A binder for the multifunctional nucleotidyltransferase/glutamate rich protein GrpB/ribosomal protein alanine acetyltransferase of Legionella faced a mixed chemical problem: a strand edge with backbone hydrogen bonds to satisfy, surrounded by aromatic, aliphatic and acidic side chains. All structures and binding outcomes here were computed rather than measured.

The target, possibly one domain of the protein: MNAVNIILETKRLILKQPILSDFDGLLQLRTDPQVMQYIGTGDIQTENQVKEFIENAKLYSDEYGLGFYSVFEKETNDFIGQAGLFHLGFNVNQPDIELAYILHTKYWNKGYATELANFSRERLLNYK

The starting 64-residue minibinder: MKRVTREVKVSNLPLVAQFGRNPPRPGAGRYAIEPDGRLYLIVEVRITPTDDPDIFDATYTLED

Folding the sequences together gives this model.
């Protein structure tokens, strides 16, 4: 039986497909101006925008087997941010994949970005 | 340190905009990963509209 709702692990992190129970953590991230100054237009997001993101992320993941992930720290089970693996430019007609990540400020400068990058490279090498 | 570019037709721009601005900053970043596992930091994306409102031309500047 193929796994549905795949959980992925790094040394310190758990990556899960986003679900509505992640809403509070994702909203905290997407309404923190210290975080959002680096994202999109720089504006914080509304509740509806966060809900739409969760829905759209699931649609992409169901269709392409890549996806967007809620990121948790293993030892504490704290929600720490988001990561995504998706076709560069969302263009399925070219072979490159993008890794993108956004972390709460509390978790910056702890080596998590490097950990996510190494994990993503290894996962894609084994994805075939 | 080398820089290369990739030209990509970008769809679903609102979803693409959900992650990092350029250039990358603490806690938010973007990398391109080639099929052989080669990893590039995405340091700039220049986006231009096309006649199709859902499709954009993008030039990605990548750094090895």
């Amino acid at each position: 039986m193929n796994a549905v709702n795949i959980i992925l692990e790094t040394k310190r992190l758990i990556l899960k497909q986003p679900i509505l129970s992640d809403f509070d953590g994702l909203l905290q991230l997407r309404t923190d101006p210290q975080v959002m100054q680096y994202i999109g237009t720089g504006d914080i997001q509304t509740e509806n925008q966060v809900k739409e993101f969760i829905e759209n992320a699931k649609l992409y993941s169901d269709e392409y087997g890549l996806g967007f992930y809620s990121v948790f720290e293993k030892e504490t089970n704290d929600f720490i941010g988001q990561a995504g693996l998706f076709h560069l430019g969302f263009n399925v007609n070219q072979p490159d994949i993008e890794l993108a990540y956004i972390l709460h400020t509390k978790y910056w400068n702890k080596g998590y970005a490097t950990e996510l990058a190494n994990f993503s490279r290894e996962r894609l090498l084994n994805y075939k | 340190m080398k820089r290369v570019t990739r030209e990509v037709k970008v769809s679903n721009l609102p979803l693409v905009a959900q992650f990092g601005r350029n250039p990358p900053r603490p806690g938010a970043g973007r990398y391109a990963i080639e099929p052989d596992g080669r990893l590039y930091l995405i340091v700039e994306v220049r986006i231009t509209p096309t006649d199709d409102p859902d499709i954009f031309d993008a030039t990605y500047t990548l750094e090895d």

The binder's second strand paired with the target from Ile97 to Leu103, while its first helix lay against target phenylalanines. Each round modified the best design so far, called the reference, and substitutions were carried forward only when they improved on it.

Round 1 made A32E+E34D in the second strand. Binder Ala32 had grazed target Leu88 and Ile97, and Glu34 sat near target Asp96. With both in the sequence, predicted affinity was lower. The new Glu32 lay against target Leu88 and Asp96, while Asp34 hardly reached Asp96. Pressing one carboxylate against another probably carried a cost.

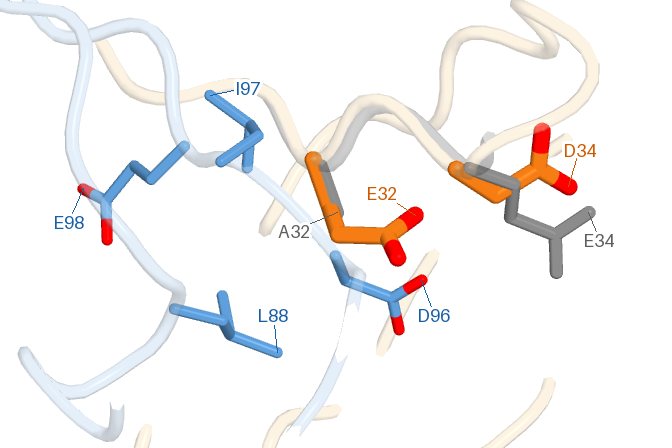
A32E+E34D, with old side chains in gray, new ones in orange, and target Leu88, Asp96, Ile97 and Glu98 in blue. The close-ups each come from a single predicted structure, whose polar contacts are dashed; the text follows the consensus of the predictions, so the two can differ.

Round 2 tried S11D+V16P+A28V+I42M. Binder Ser11 had no steady partner, Val16 and Ile42 met target Phe90 and Glu98 respectively, and Ala28 brushed target Ile39, Tyr101 and Ile102. Modelled binding was flat against the reference. Val28 nestled among target Tyr38, Ile39, Ile102 and Trp108, but Pro16, in the helix, lost Phe90, so gain and loss may have cancelled.

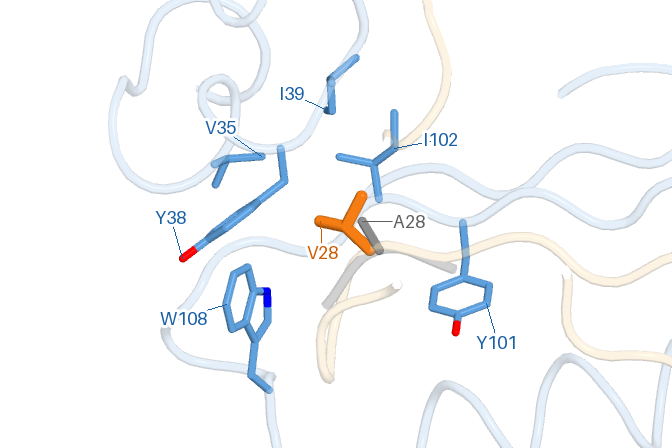
A28V among target Val35, Tyr38, Ile39, Ile102 and Trp108.

Round 3 combined K9F+A17V+F19M+P35Y. Binder Phe19 had reached from the helix to target Phe53, Phe68, Phe86, Ala100 and Ile102. Lys9 bonded through its backbone to target Asn91, Ala17 skimmed target Gly40, and Pro35 met target Pro95. The prediction classed this mutant as strongly affinity-reducing. No reliable pose emerged, so loss of the ring at position 19 was only a suspected cause.

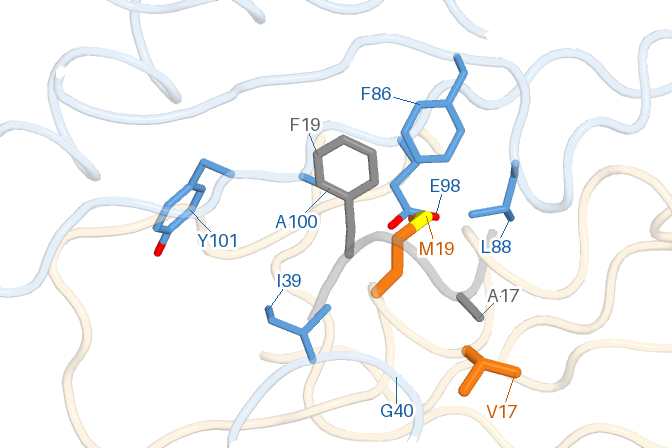
F19M+A17V laid onto the earlier design's pose, near target Gly40, Phe86 and Ala100.

Round 4 introduced Q18E+Y60F. Binder Gln18 had hydrogen-bonded to target Arg30 and Gln45 and touched Phe53, while Tyr60, on the fourth strand, met target Leu88 and bonded to the Gly89 backbone. The variant was predicted to be on par with the reference. Glu18 formed a salt bridge with target Arg30, perhaps offsetting its lost contacts. Phe60 kept the Leu88 packing, suggesting that the hydroxyl mattered little.

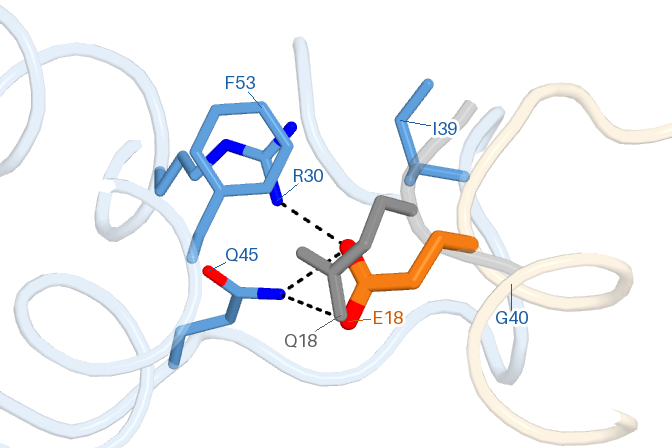
Q18E beside target Arg30, Gln45 and Phe53.

Round 5 placed A17L+F19W in the helix, where binder Ala17 skimmed target Gly40 and Phe19 occupied the phenylalanine-lined pocket. With these in place, predicted affinity was higher, and the variant became the reference. Trp19 kept the old partners, added target Gln82, Ala83, Gly84 and Tyr101, and made a backbone bond to Gly40. Leu17 made little contact, so a fuller pocket was the likelier explanation, though neither substitution was tested alone.

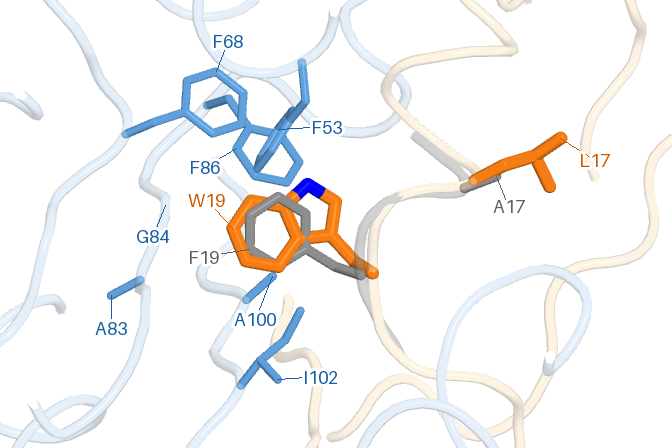
F19W+A17L with target Phe53, Phe68, Phe86, Ala100 and Ile102.

Round 6 tested R6P+E34R around target Asp96, which had a salt bridge to binder Arg6 and a like-charged neighbour in binder Glu34. Computed binding stayed level with the reference. Pro6 gave up the bridge and Arg34 formed one, plausibly an even trade.

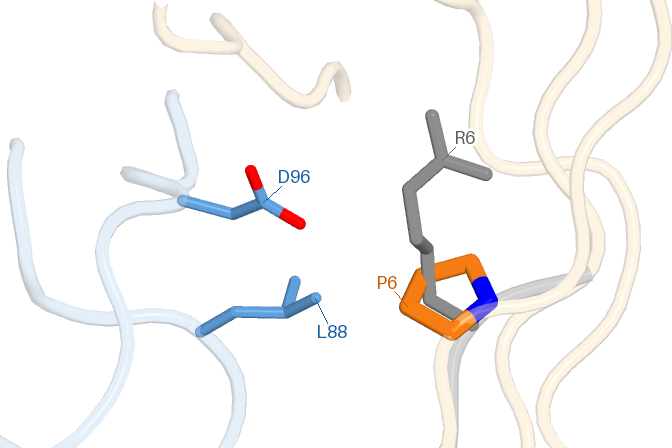
R6P next to target Leu88 and Asp96.

Round 7 made W19F+G27P+E34T. Binder Trp19 had filled the pocket, Gly27 bonded backbone to backbone with target Leu103, and Glu34 lay near target Asp96. The computed classification was affinity-reducing. Phe19 reached less of the pocket, and Pro27, which lacks an amide hydrogen, touched target Tyr38 and Trp108 but lost the Leu103 bond. Either loss could have contributed.

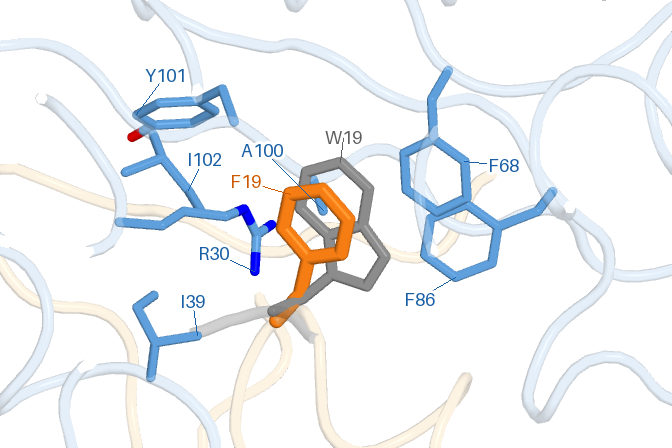
W19F amid target Phe68, Phe86, Ala100, Tyr101 and Ile102.

Round 8 tried E7Q+A28M+Y60F. Binder Glu7 had no stable contact, Ala28 lightly touched the patch around target Tyr38 and Ile102, and Tyr60 met target Leu88 and Gly89. The variant was expected to bind about as well as the reference. Met28 reached target Val35, Tyr38, Ile102 and Trp108, but losses elsewhere, including binder Trp19's contact with target Gly84, may have balanced this.

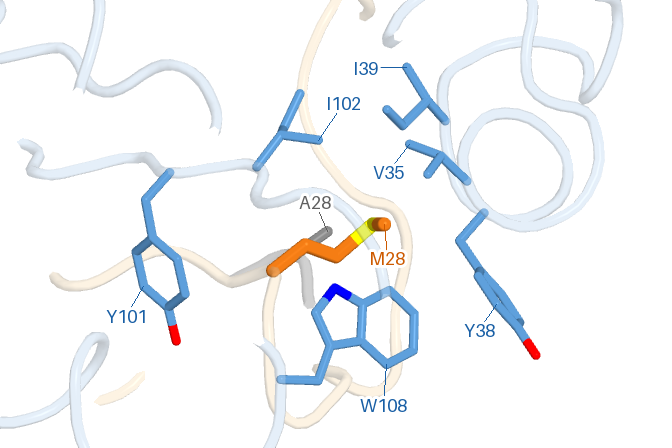
A28M with target Val35, Tyr38, Ile102 and Trp108.

Round 9 used E7Q+Y31I+Y60F, repeating two of those substitutions. Binder Tyr31, in the paired strand, had bonded to the backbone of target Leu99 and rested on Leu99, Tyr101 and Ala117. Once all three were in, predicted affinity rose, making this the reference. Ile31 retained everything but Ala117, and the binder's preceding loop gained contacts with target Trp108 and Asn109. Comparison with round 8 pointed toward Y31I without isolating it; a beta-branched residue may have steadied the strand.

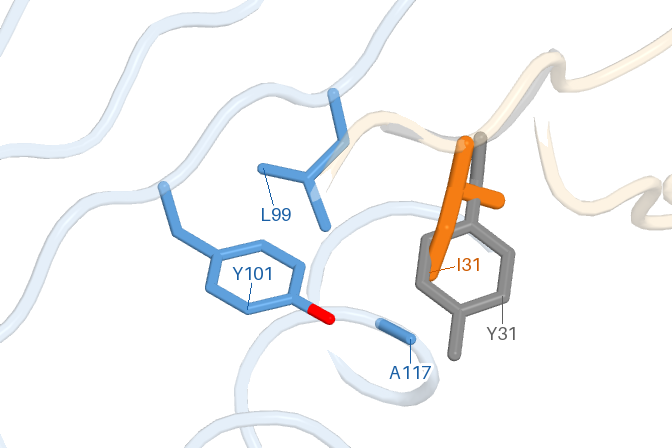
Y31I facing target Leu99, Tyr101 and Ala117.

Round 10 introduced V10N+G29L+R30Y. Binder Val10 had touched target Gly89, Gly29 paired with the backbone of target Tyr101, and binder Arg30 formed a salt bridge with target Glu98. Modelled binding fell far below the reference. The complex had no dependable pose, but one possibility was that leucine could not fit where glycine had let the strands meet.

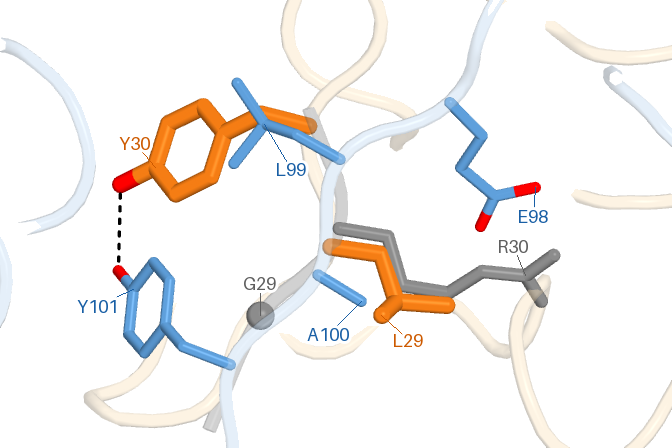
R30Y+G29L along target Glu98, Leu99, Ala100 and Tyr101.

Round 11 combined L17Y+R25Y+G27V+R30Y. Binder Leu17 and Gly27 had made backbone bonds to target Gly40 and Leu103, Arg25 lay on target Tyr38 and Trp108, and binder Arg30 paired with target Glu98. This mutant was predicted to be strongly affinity-reducing. Tyr17 kept its bond, but Tyr25 and Val27 had no steady partners, and Tyr30 traded the salt bridge for contacts along target Leu99 to Tyr101. A detached loop and the lost charge pair were plausible causes.

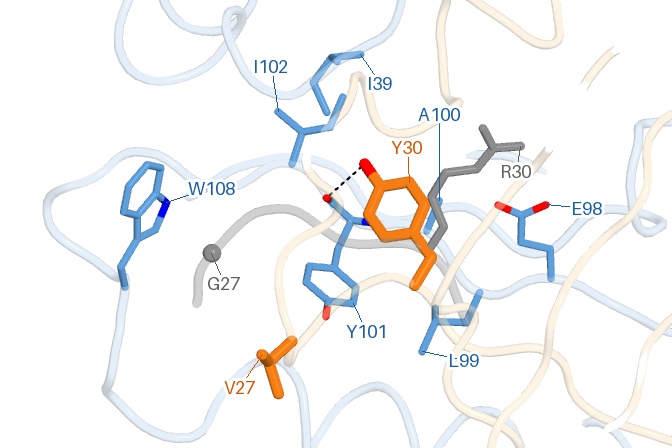
R30Y+G27V near target Glu98, Leu99, Tyr101 and Trp108.

Round 12 made P26E+L39H+F60V. Binder Pro26 had rested on target Trp108 and Asn109, Leu39 on target Arg121, and Phe60 on target Leu88 and Gly89. In predicted binding, the variant was far inferior to the reference. His39 still met Arg121, but Glu26 lost Trp108 and Val60 scarcely reached Leu88, suggesting that nonpolar packing at these sites mattered.

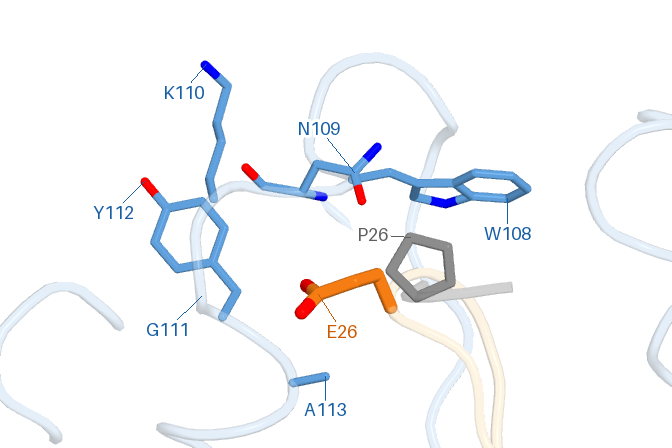
P26E beside target Trp108 through Ala113.

Round 13 tested G20I+I31E+E34G+D36N. Binder Ile31 had packed against target Leu99 and Tyr101, while Gly20, Glu34 and Asp36 lay near target Gly40, Asp96 and Leu125 respectively. With these substitutions, computed affinity was much lower. Glu31 kept the backbone bond but lost the packing, and the binder's first strand shifted its contacts. A carboxylate probably suited this nonpolar spot poorly, although the other changes could have contributed.

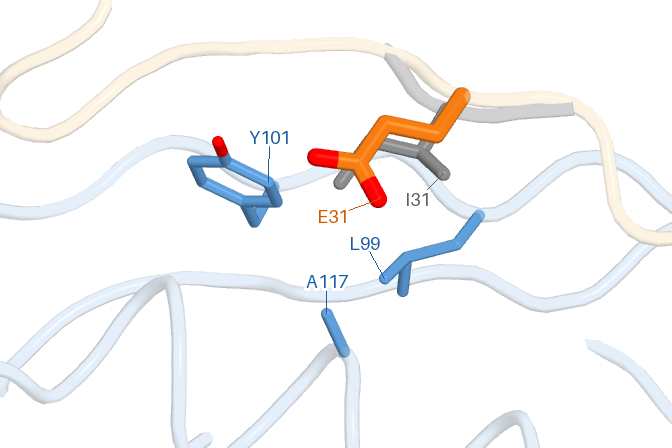
I31E opposite target Leu99, Tyr101 and Ala117.

Round 14 tried L13V+Q18S+A28M+A32L. Binder Leu13 had no steady partner, Gln18 met target Arg30 and Phe53, Ala28 grazed the patch at target Ile102, and Ala32 brushed target Ile97 and Glu98. Modelled binding went up, and this became the reference. Ser18 kept the backbone bond to target Arg30, Met28 spread over target Val35, Tyr38, Ile39, Ile102 and Trp108, and Leu32 met target Leu88 and Asp96. Added packing probably helped, though round 8 suggested that Met28 might not suffice alone.

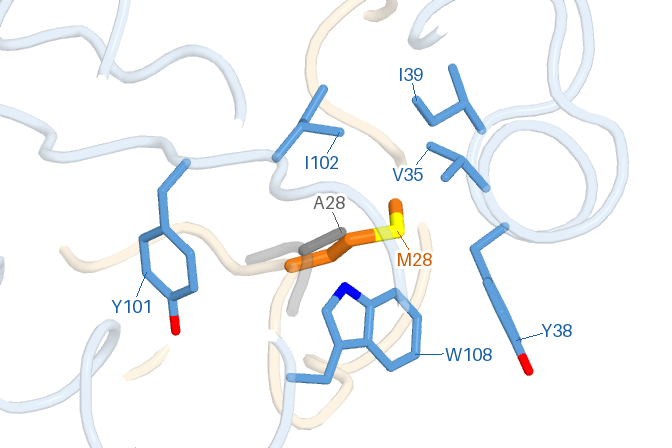
A28M among target Val35, Tyr38, Ile39, Ile102 and Trp108.

Round 15 introduced V10M+S18D+N22R+G37A. Binder Val10 had touched target Gly89, Asn22 skimmed target Tyr38, and the backbones of Ser18 and Gly37 bonded to target Arg30 and Arg121. The prediction classed it as strongly affinity-reducing. Asp18 bonded to target Gly40 instead, and Ala37 merely leaned on target Arg121 and Leu125. Losing both arginine bonds, along with binder Val16's packing, may have explained the drop.

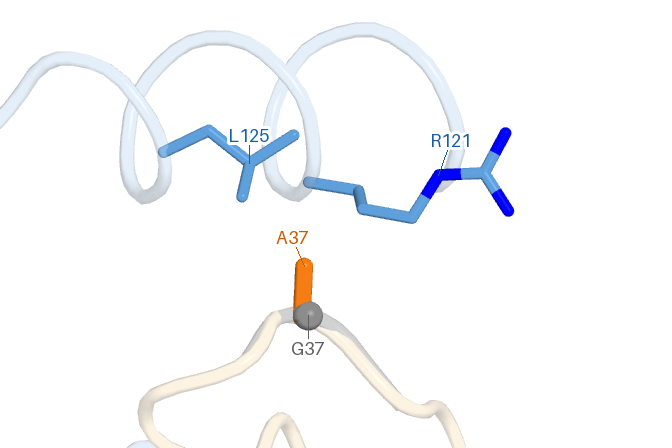
G37A next to target Arg121 and Leu125.

Round 16 made R25N+M28Q+G29L+L32N. Binder Arg25 and Met28 had shared the patch around target Tyr38 and Trp108, Gly29 paired with target Tyr101, and Leu32 met target Leu88 and Asp96. The variant was expected to bind far less well than the reference. No trustworthy pose was available to explain why. G29L had accompanied the same result in round 10, but three packing residues were also replaced here.

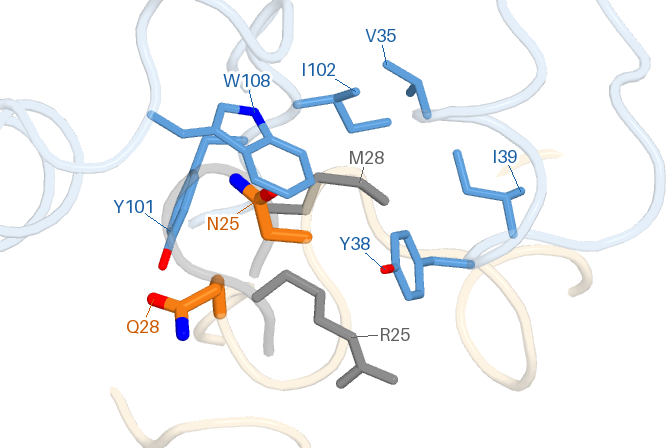
M28Q+R25N laid onto the earlier design's pose, near target Tyr38, Ile102 and Trp108.

The best design came from round 14 and carried E7Q+L13V+A17L+Q18S+W19 in place of Phe19, together with A28M+Y31I+A32L+Y60F. Its interface was confidently modelled, and its predicted binding was far better than that of the starting design.

Its sequence: MKRVTRQVKVSNVPLVLSWGRNPPRPGMGRILIEPDGRLYLIVEVRITPTDDPDIFDATFTLED

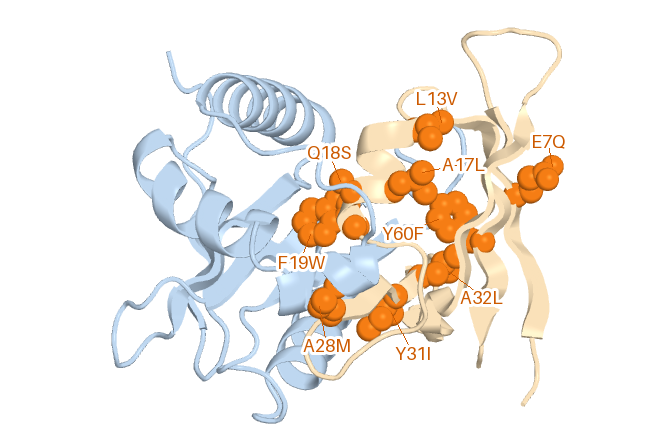
The whole final complex, with the target in pale blue, the binder in pale orange and side chains that differ from the start as orange spheres.

Although substitutions always came in groups, the predictions favored a consistent arrangement. Binder positions 27, 29, 31 and 33 paired with the backbone of target Leu103, Tyr101, Leu99 and Ile97, with glycine retained at 27 and 29. That strand did best with nonpolar Met28, Ile31 and Leu32, and with binder Arg30 facing target Glu98. The pocket around target Phe68 and Phe86 favored a large aromatic at binder position 19, preferably tryptophan. Supporting contacts came from binder Arg25 and Pro26 on target Trp108, a ring at 60 on target Leu88, Gly37 at target Arg121, and an arginine near target Asp96. The predictions disfavored designs that enlarged those glycines, shrank position 19 or 60 substantially, or put acidic side chains at 26, 31 or 32.